User: How does a small helical protein grip a surface that mixes aromatic rings, charged side chains and exposed backbone? The target is a KH type-2 domain-containing protein from a Candidatus Lokiarchaeota archaeon.

Target: MYLENAEKKNFFQKITIKKQFSNIEIGLYQYFLNKTGFFPKNIIIYNDFIFFFVENENFFSIYRHLPSIRREIKKKKILIIRDEKSLVKLLFSFFPDIYIHDIKIEKNKASNEIQAIICILSFEERGIAIGKDGKYIKAVNDIFNNYIYLQNGKVSIKIKCNLVYLDR

Starting 84-residue minibinder: NKELEEIKELFYDNADVVVYQAAKVIEKKKLNKEEAKKALFDEFERILLKPFEEYKPELIKLIKELVEIYIEENEKVVEFLRNQ

This is the structural model for those sequences.
Amino acid sequence: MYLENAEKKNFFQKITIKKQFSNIEIGLYQYFLNKTGFFPKNIIIYNDFIFFFVENENFFSIYRHLPSIRREIKKKKILIIRDEKSLVKLLFSFFPDIYIHDIKIEKNKASNEIQAIICILSFEERGIAIGKDGKYIKAVNDIFNNYIYLQNGKVSIKIKCNLVYLDR
Amino acid sequence: NKELEEIKELFYDNADVVVYQAAKVIEKKKLNKEEAKKALFDEFERILLKPFEEYKPELIKLIKELVEIYIEENEKVVEFLRNQ
């Protein structure tokens, strides 16, 4: 399944995050540096969520601080996202609390829209991926469409979480 | 030969994602070091072998060899396993 997605190499193109920072995010950069010892590559605040984007090589070192960060920032849901440079790997990184069986990417030639299906094996984990009242999957869709650019330009992306059954 | 080179490219392109996926299971189930190493090996095989299960035994052998080398030589994986 991962190998099927690798055959669509235009979806592994370089991505960038384009966002202007406010004073709130500057404070979060300082907090994160003091807490973890690492500067985040980017920060996105979306409703009740704070997404800290970090270098891959620093991920495990930073992730050990996550319980403490969550204790200190109680009113926000904290995500540590690996700053991946390919679309598929970034999608894996946005769902740190679930096991992803597969990601299927389809391109609609008529609309030039990309559909990404996050394949999940359990109903409980699909609920976690979608989030309370669908708020997490909505946040992920908005972030990908508002802040993430592929190397050859902005494309429309729809991200869905589907429950799949293995044939056993 | 062409299939073998494609597999090596896909292995190195996806090795870090596999580690992160297996780490979720390892931490959730609180696996010890030996169980965690097996879980890493199994996740690599699932991801890289399953699309090629009907392929030749040399592909399976190559993937198992690459996994063993990666688990024992990658500094991030070694450090992660030590903390289990």
């Amino acid at each position: 399944m991962y190998l099927e997605n690798a055959e669509k190499k235009n979806f592994f193109q370089k991505i960038t995050i384009k966002k202007q920072f406010s004073n709130i995010e500057i404070g979060l950069y300082q907090y994160f540096l003091n807490k973890t010892g690492f500067f985040p590559k980017n920060i996105i605040i979306y409703n009740d969520f704070i997404f800290f984007f970090v270098e891959n090589e620093n991920f495990f070192s930073i992730y050990r601080h996550l319980p403490s960060i969550r204790r200190e920032i109680k009113k926000k849901k904290i995500l540590i996202i690996r700053d991946e440079k390919s679309l598929v790997k970034l999608l894996f990184s946005f769902f740190p609390d679930i096991y992803i069986h597969d990601i299927k990417i389809e391109k609609n030639k008529a609309s030039n829209e990309i559909q990404a299906i996050i394949c999940i094996l359990s109903f409980e984990e699909r609920g976690i991926a979608i989030g309370k009242d669908g708020k997490y999957i909505k946040a992920v869709n908005d972030i990908f469409n508002n802040y993430i650019y592929l190397q050859n330009g902005k494309v429309s992306i729809k991200i869905k979480c589907n429950l799949v059954y293995l044939d056993r | 030969n062409k299939e073998l080179e494609e597999i090596k490219e896909l292995f190195y392109d996806n090795a870090d994602v596999v580690v992160y996926q297996a780490a979720k299971v390892i931490e959730k189930k609180k696996l010890n070091k030996e169980e965690a190493k097996k879980a890493l090996f199994d996740e690599f095989e699932r991801i890289l072998l399953k699309p090629f299960e009907e392929y030749k035994p040399e592909l399976i052998k190559l993937i198992k060899e690459l996994v063993e080398i990666y688990i024992e030589e990658n500094e991030k994986v070694v450090e992660f396993l030590r903390n289990q």

Model: It has to cover the rings while finding partners for the polar groups. Here binder helix 1 lies across target F60, K89 and F92, and helix 2 meets target Y99 and H101. None of these binders has been made or tested, so all structures and binding effects are predictions. Each candidate is compared with the template, the best design so far.

User: Binder N14, in helix 1, has no steady target contact. With N14→M, would the complex be more or less stable?

Model: More stable, by prediction, and this becomes the template. M14 packs against target K89. Lysine has a long hydrocarbon stem, which flexible methionine probably covers better than a short, polar asparagine.

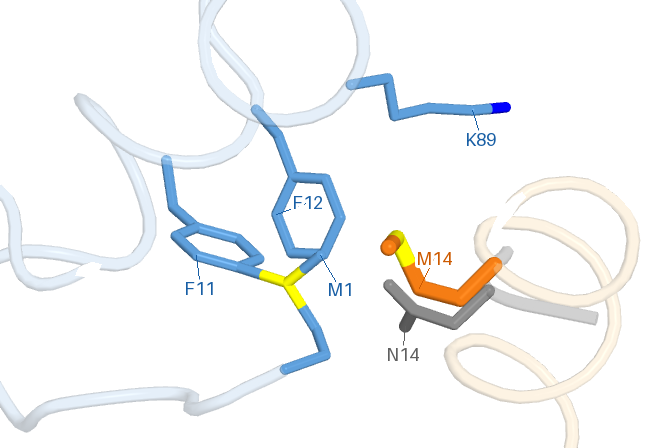
N14→M with target M1, F11, F12 and K89, showing the old side chain in gray, the new in orange and the target's residues in blue. These views use one predicted model apiece and draw its polar contacts as dashes; the description keeps to bonds found in a majority of the models.

User: What is the effect of E27→S/K76→L? E27 in helix 1 has no lasting contact, and K76 in helix 3 only grazes target N56.

Model: Unfavourable: predicted binding suffers. The pose shifts, and neither new residue engages the target, so the contacts offer little explanation.

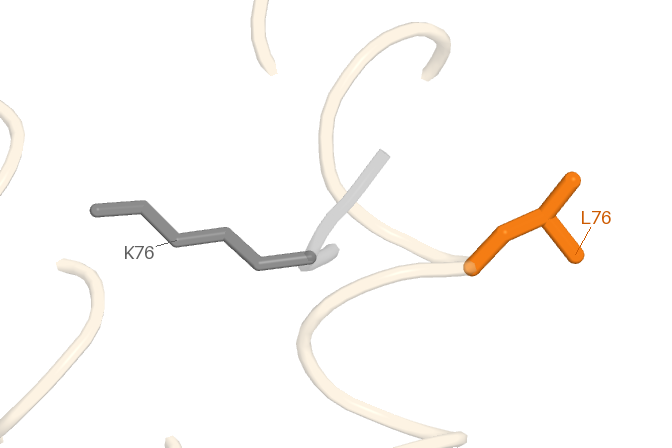
K76→L, with the old binder laid onto the new pose and no target residue close enough to draw.

User: Can M14→N/I71→M out-bind the template? M14 rests on target K89, while I71 in helix 3 makes no steady contact.

Model: No, it is predicted to fall short. N14 merely brushes K89, and M71 stays off the target. Losing the methionine packing is the likely cost, in keeping with the earlier single replacement.

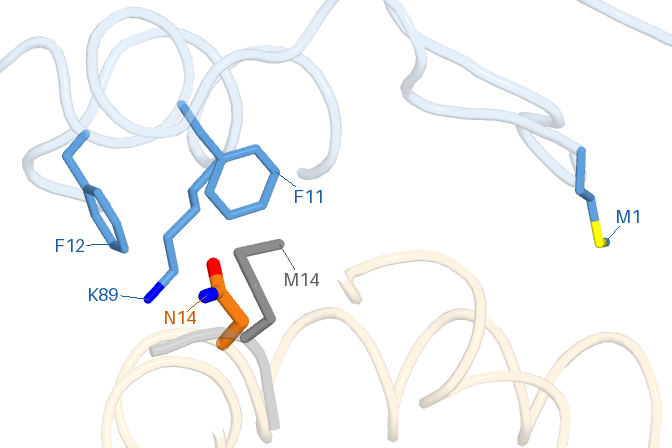
M14→N with target M1, F11, F12 and K89.

User: Q21 in helix 1 packs on target F92 and hydrogen-bonds to the backbone of target I100. Which way does Q21→G shift affinity?

Model: Sharply downward, in the prediction. No reliable pose emerges. Glycine has no side chain for either job and also tends to loosen helices; any of these losses could contribute.

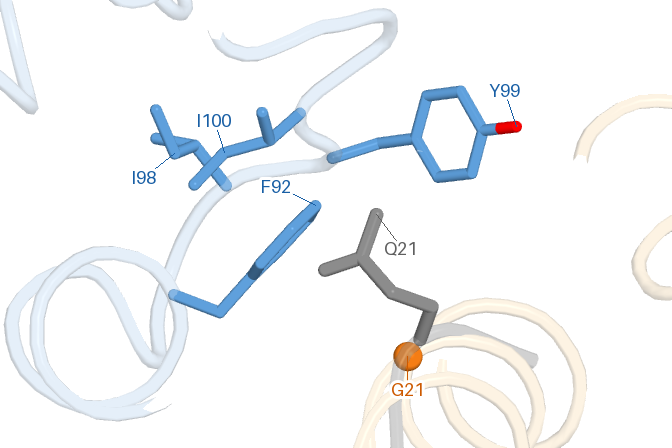
Q21→G laid onto the earlier design's pose, with target F92, I98, Y99 and I100.

User: K28 in helix 1 has no steady partner, and F80 in helix 3 lies against target F60. Would K28→L/F80→M make the complex more or less stable?

Model: Less stable, as modelled. Neither L28 nor M80 holds a contact. A ring may suit target F60 better than a flexible chain, though the replacement at 28 could share the blame.

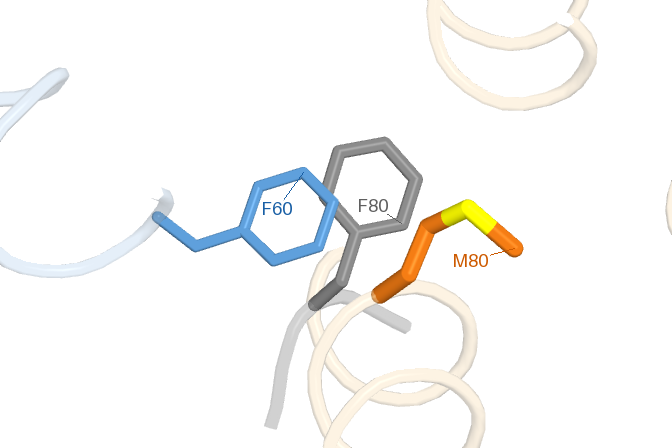
F80→M with target F60.

User: How does V17→I/K28→F affect binding? V17 in helix 1 sits against target K89 and F92, and K28 is free of the target.

Model: Binding is expected to suffer. I17 keeps valine's partners, and F28 finds none. Extra bulk at 17 might fit poorly, but the contacts do not settle the cause.

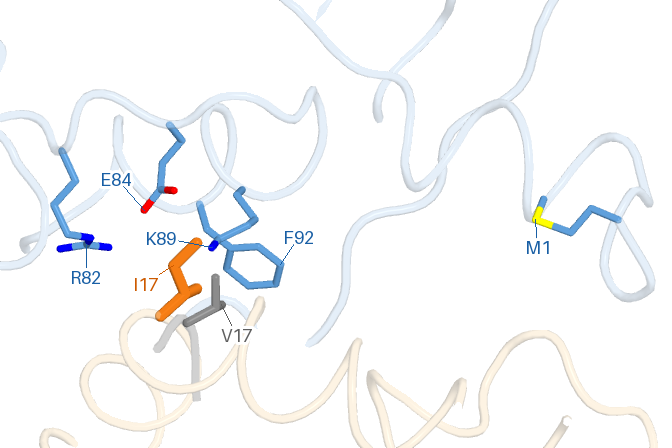
V17→I with target R82, E84, K89 and F92.

User: Can M14→N/K24→Q beat the template? M14 covers target K89. K24, in helix 1, hydrogen-bonds to the backbone of target F95 and I98 and packs on target P96 and I98.

Model: No, it is predicted to fall far short, with no dependable pose. Lysine's long, charged arm suits a loop's backbone carbonyls, and glutamine is shorter and neutral. That plausibly matters, but the useful M14 is lost too.

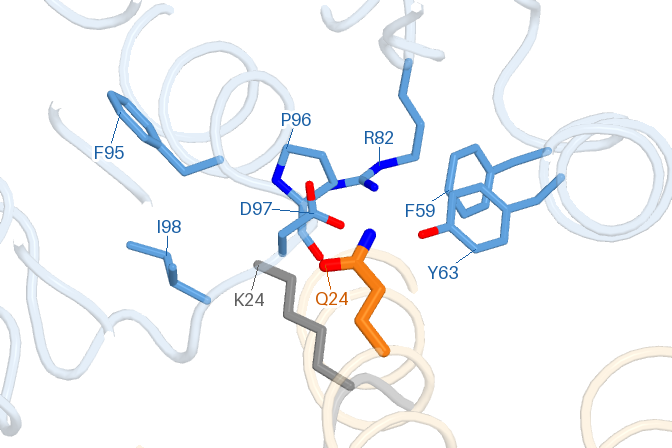
K24→Q with target F59, F95, P96 and I98.

User: L10 in helix 1 packs on target L3 and F12. R46 in helix 2 hydrogen-bonds to target Y2, Y99 and H101, including the H101 backbone, and packs on that histidine. Where does L10→E/R46→E move affinity?

Model: Upward, by prediction, and both replacements enter the template. E10 still touches target F12 and forms a salt bridge with target K14. E46 keeps packing and hydrogen bonding at H101, but sits near the like charge of target D102.

The pose shifts, adding salt bridges from binder E3 to target K8 and binder D13 to target K14. Binder Y20 loses its bond to the target N56 backbone, and binder K24 trades its backbone bond to target F95 for one to P96. The new charge pairs may explain the gain, though neither replacement is isolated.

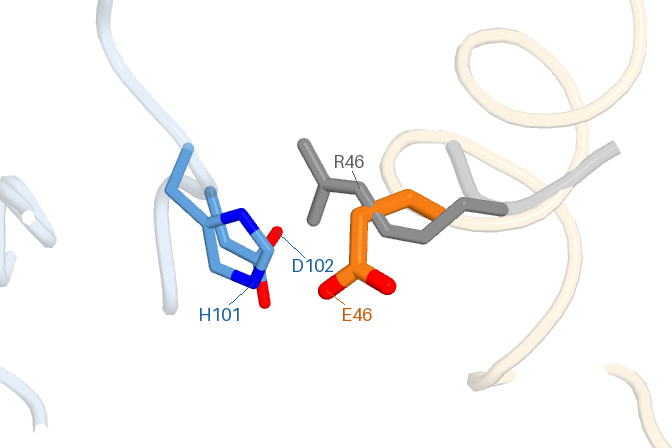
R46→E with target H101 and D102, the old binder laid onto the new pose.

User: E46 now contacts target H101, while E53 in the loop after helix 2 has no steady partner. Is the complex more or less stable with E46→R/E53→L?

Model: Less stable, in the model. R46 regains bonds to target Y99 and the H101 backbone, and binder K50 pairs with target D102, while L53 makes no contact. However, the pose moves, and binder E3 and E10 lose their salt bridges, which may outweigh those gains.

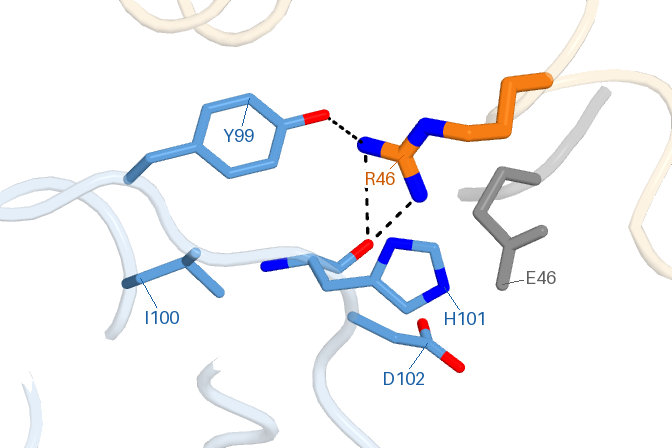
E46→R with target Y99, I100, H101 and D102.

User: A39 in helix 2 makes no lasting target contact. What does A39→F do to binding?

Model: It is predicted to be strongly unfavourable. F39 does not engage the target either, yet the pose shifts and binder E3, E10 and D13 lose salt bridges to target K8 and K14. Perhaps the large ring disturbs how the binder's own helices pack.

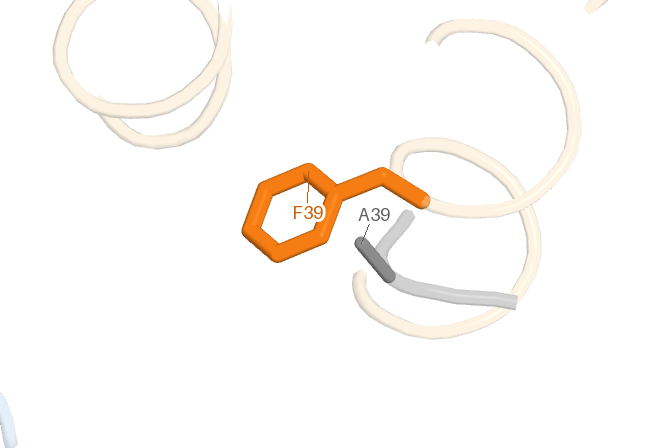
A39→F, with no target residue close enough to draw.

User: P51 at the end of helix 2 packs on target L3, and E53 has no steady contact. Can P51→E/E53→H out-bind the template?

Model: No, the prediction puts it far behind and gives no trustworthy pose. Glutamate at 51 might be unwelcome near target D102, but that is speculation, and the histidine could also be responsible.

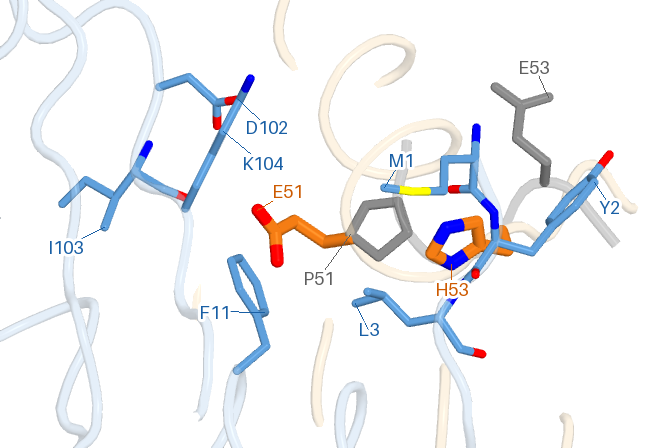
P51→E/E53→H laid onto the earlier design's pose, with target L3, F11, D102 and I103.

User: In which direction does E53→G/V77→H shift affinity? E53 is off the target, and V77 in helix 3 touches target F60.

Model: Steeply downward, as computed. H77 still meets F60 and G53 meets nothing, while binder E10 and D13 lose their salt bridges to target K14. A floppier loop or a more polar neighbour for F60 could each be costly.

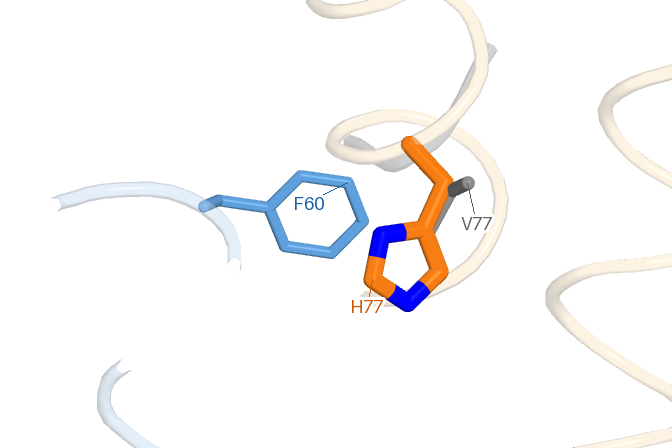
V77→H with target F60.

User: E46 lies against target H101, near target D102, and P51 against target L3. Would E46→R/P51→N give a more or less stable complex?

Model: A more stable one, by prediction, and it becomes the template. R46 hydrogen-bonds to target Y99 and to both side chain and backbone of H101, while N51 just skims target K8. Binder K50 pairs with target D102, and binder K24 packs on Y99.

Removing an acid beside D102 makes chemical sense. Yet the same arginine loses ground when paired with E53→L, so its value seems to depend on its company.

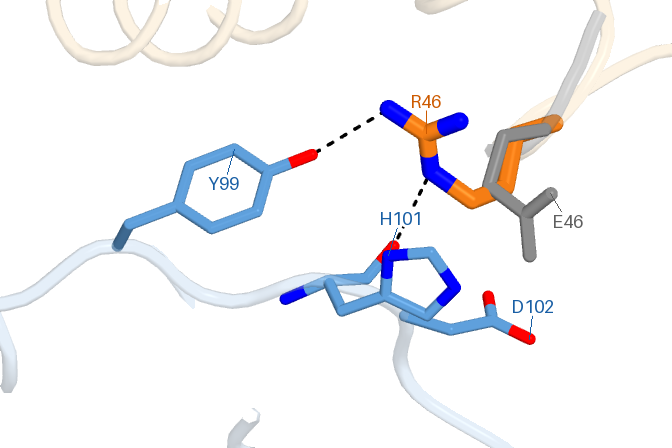
E46→R with target Y99, H101 and D102.

User: E10 rests on target F12. D16 in helix 1 hydrogen-bonds to target N56 and pairs with target K89, close to the like charge of target E84. What is the effect of E10→M/D16→Q?

Model: Unfavourable for predicted binding. M10 keeps F12, but Q16 has no steady partner, and the salt bridge from binder E3 to target K8 disappears. Added packing on F12 by binder M14 and L48 apparently cannot make up for the lost polar contacts.

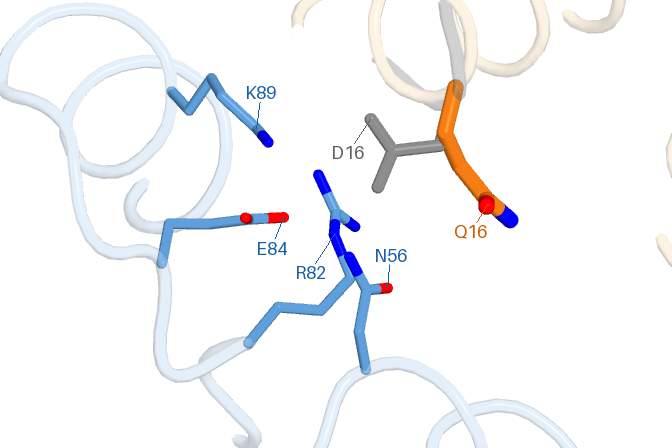
D16→Q with target N56, R82, E84 and K89.

User: D13 in helix 1 holds target K89 through a salt bridge and a backbone hydrogen bond, and R46 bonds to target Y99 and H101. Can D13→V/R46→A outdo the template?

Model: No, its predicted binding is much weaker. V13 keeps the backbone bond but cannot pair charges, and A46 loses hold of the target. Both helices give up polar contacts, so the cost cannot be assigned to just one.

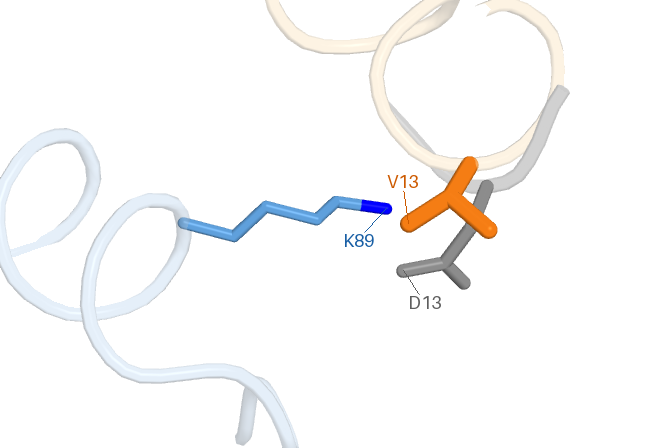
D13→V with target K89.

User: Y20 in helix 1 packs on target F60, and K50 in helix 2 packs and pairs with target D102. Which way does Y20→E/K50→R move affinity?

Model: Far downward, according to the model. E20 forms a salt bridge with target R82 but leaves F60. R50 touches target F11 and D102 without the salt bridge. Binder I47 and F52 also come off target F92 and F12, respectively. A new charge pair seems poor compensation for so much lost packing.

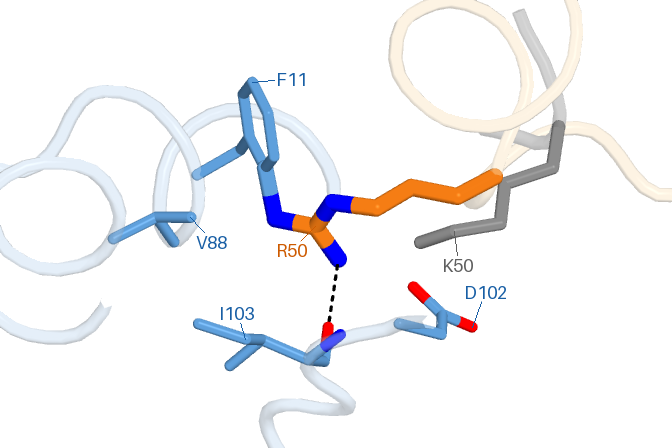
K50→R with target F11, V88, D102 and I103.

User: E10 touches target F12, and I47 in helix 2 touches target F92. Is the complex more or less stable with E10→M/I47→N?

Model: Less stable, by prediction. Neither new residue keeps a contact, and binder F52 leaves F12. Polar asparagine is probably a poor cover for F92, although M10 appears in another losing candidate and may contribute.

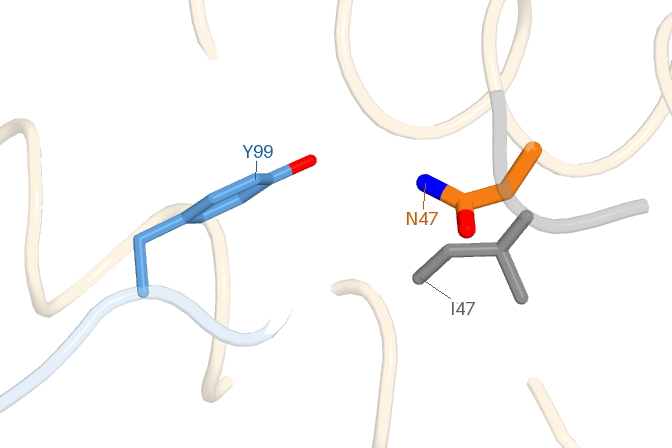
I47→N with target Y99, the old binder laid onto the new pose.

User: V17 nestles against target K89 and F92. How does V17→F affect binding?

Model: Predicted binding suffers badly. F17 touches the same residues, while binder K24 loses its packing on target Y99. The ring may wedge helix 1 outward. Together with the isoleucine candidate, this suggests little spare room at 17.

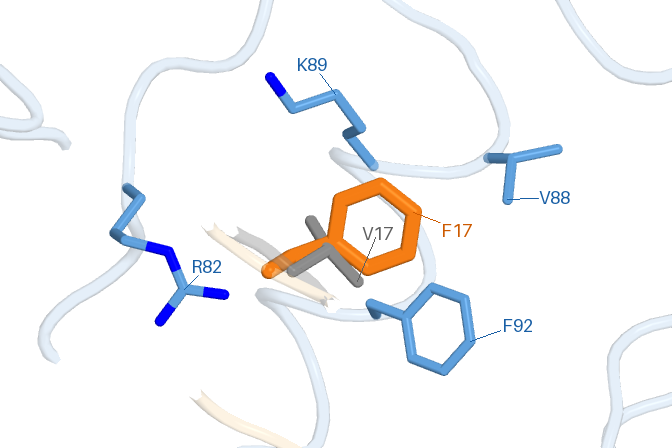
V17→F with target R82, V88, K89 and F92.

User: Which design comes out best overall?

Model: The one carrying L10→E/N14→M/P51→N, with the original R46 restored. Its predicted binding is far better than the start's, and its modelled interface is confident.

Its sequence: NKELEEIKEEFYDMADVVVYQAAKVIEKKKLNKEEAKKALFDEFERILLKNFEEYKPELIKLIKELVEIYIEENEKVVEFLRNQ

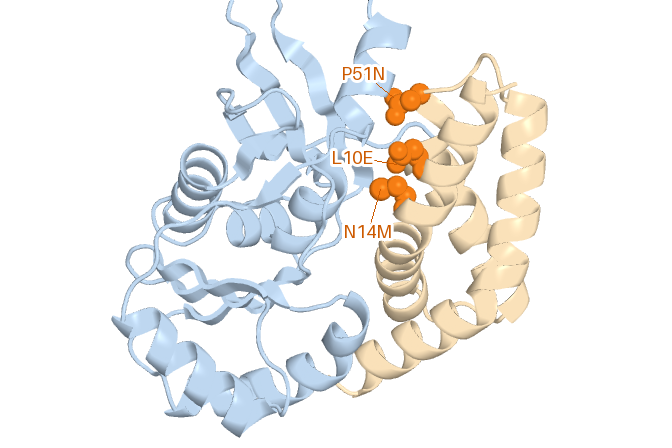
The whole final complex, with the target pale blue, the binder pale orange and side chains that differ from the start as orange spheres.

User: So what does this target want from a binder?

Model: The predictions favour surrounding target K89 with acids at binder 13 and 16, methionine at 14 and a compact valine at 17. They favour covering target F92 with binder V17, Q21 and I47, and target F60 with binder Y20, V77 and F80. Along the target stretch from P96 to D102, they favour long polar side chains, binder Q21, K24, R46 and K50, which supply backbone hydrogen bonds and a partner for D102. Binder E10 and N51 belong to winning pairs, without separate proof of their worth.

The evidence is clearest at binder 14, 17, 21 and 39, where single replacements stand alone. The predictions argue against bulk at 17 or 39 and glycine at 21. More tentatively, they disfavour removing the acids around target K89, putting polar residues in place of those covering the target's rings, and adding hydrophobic side chains that never reach the target.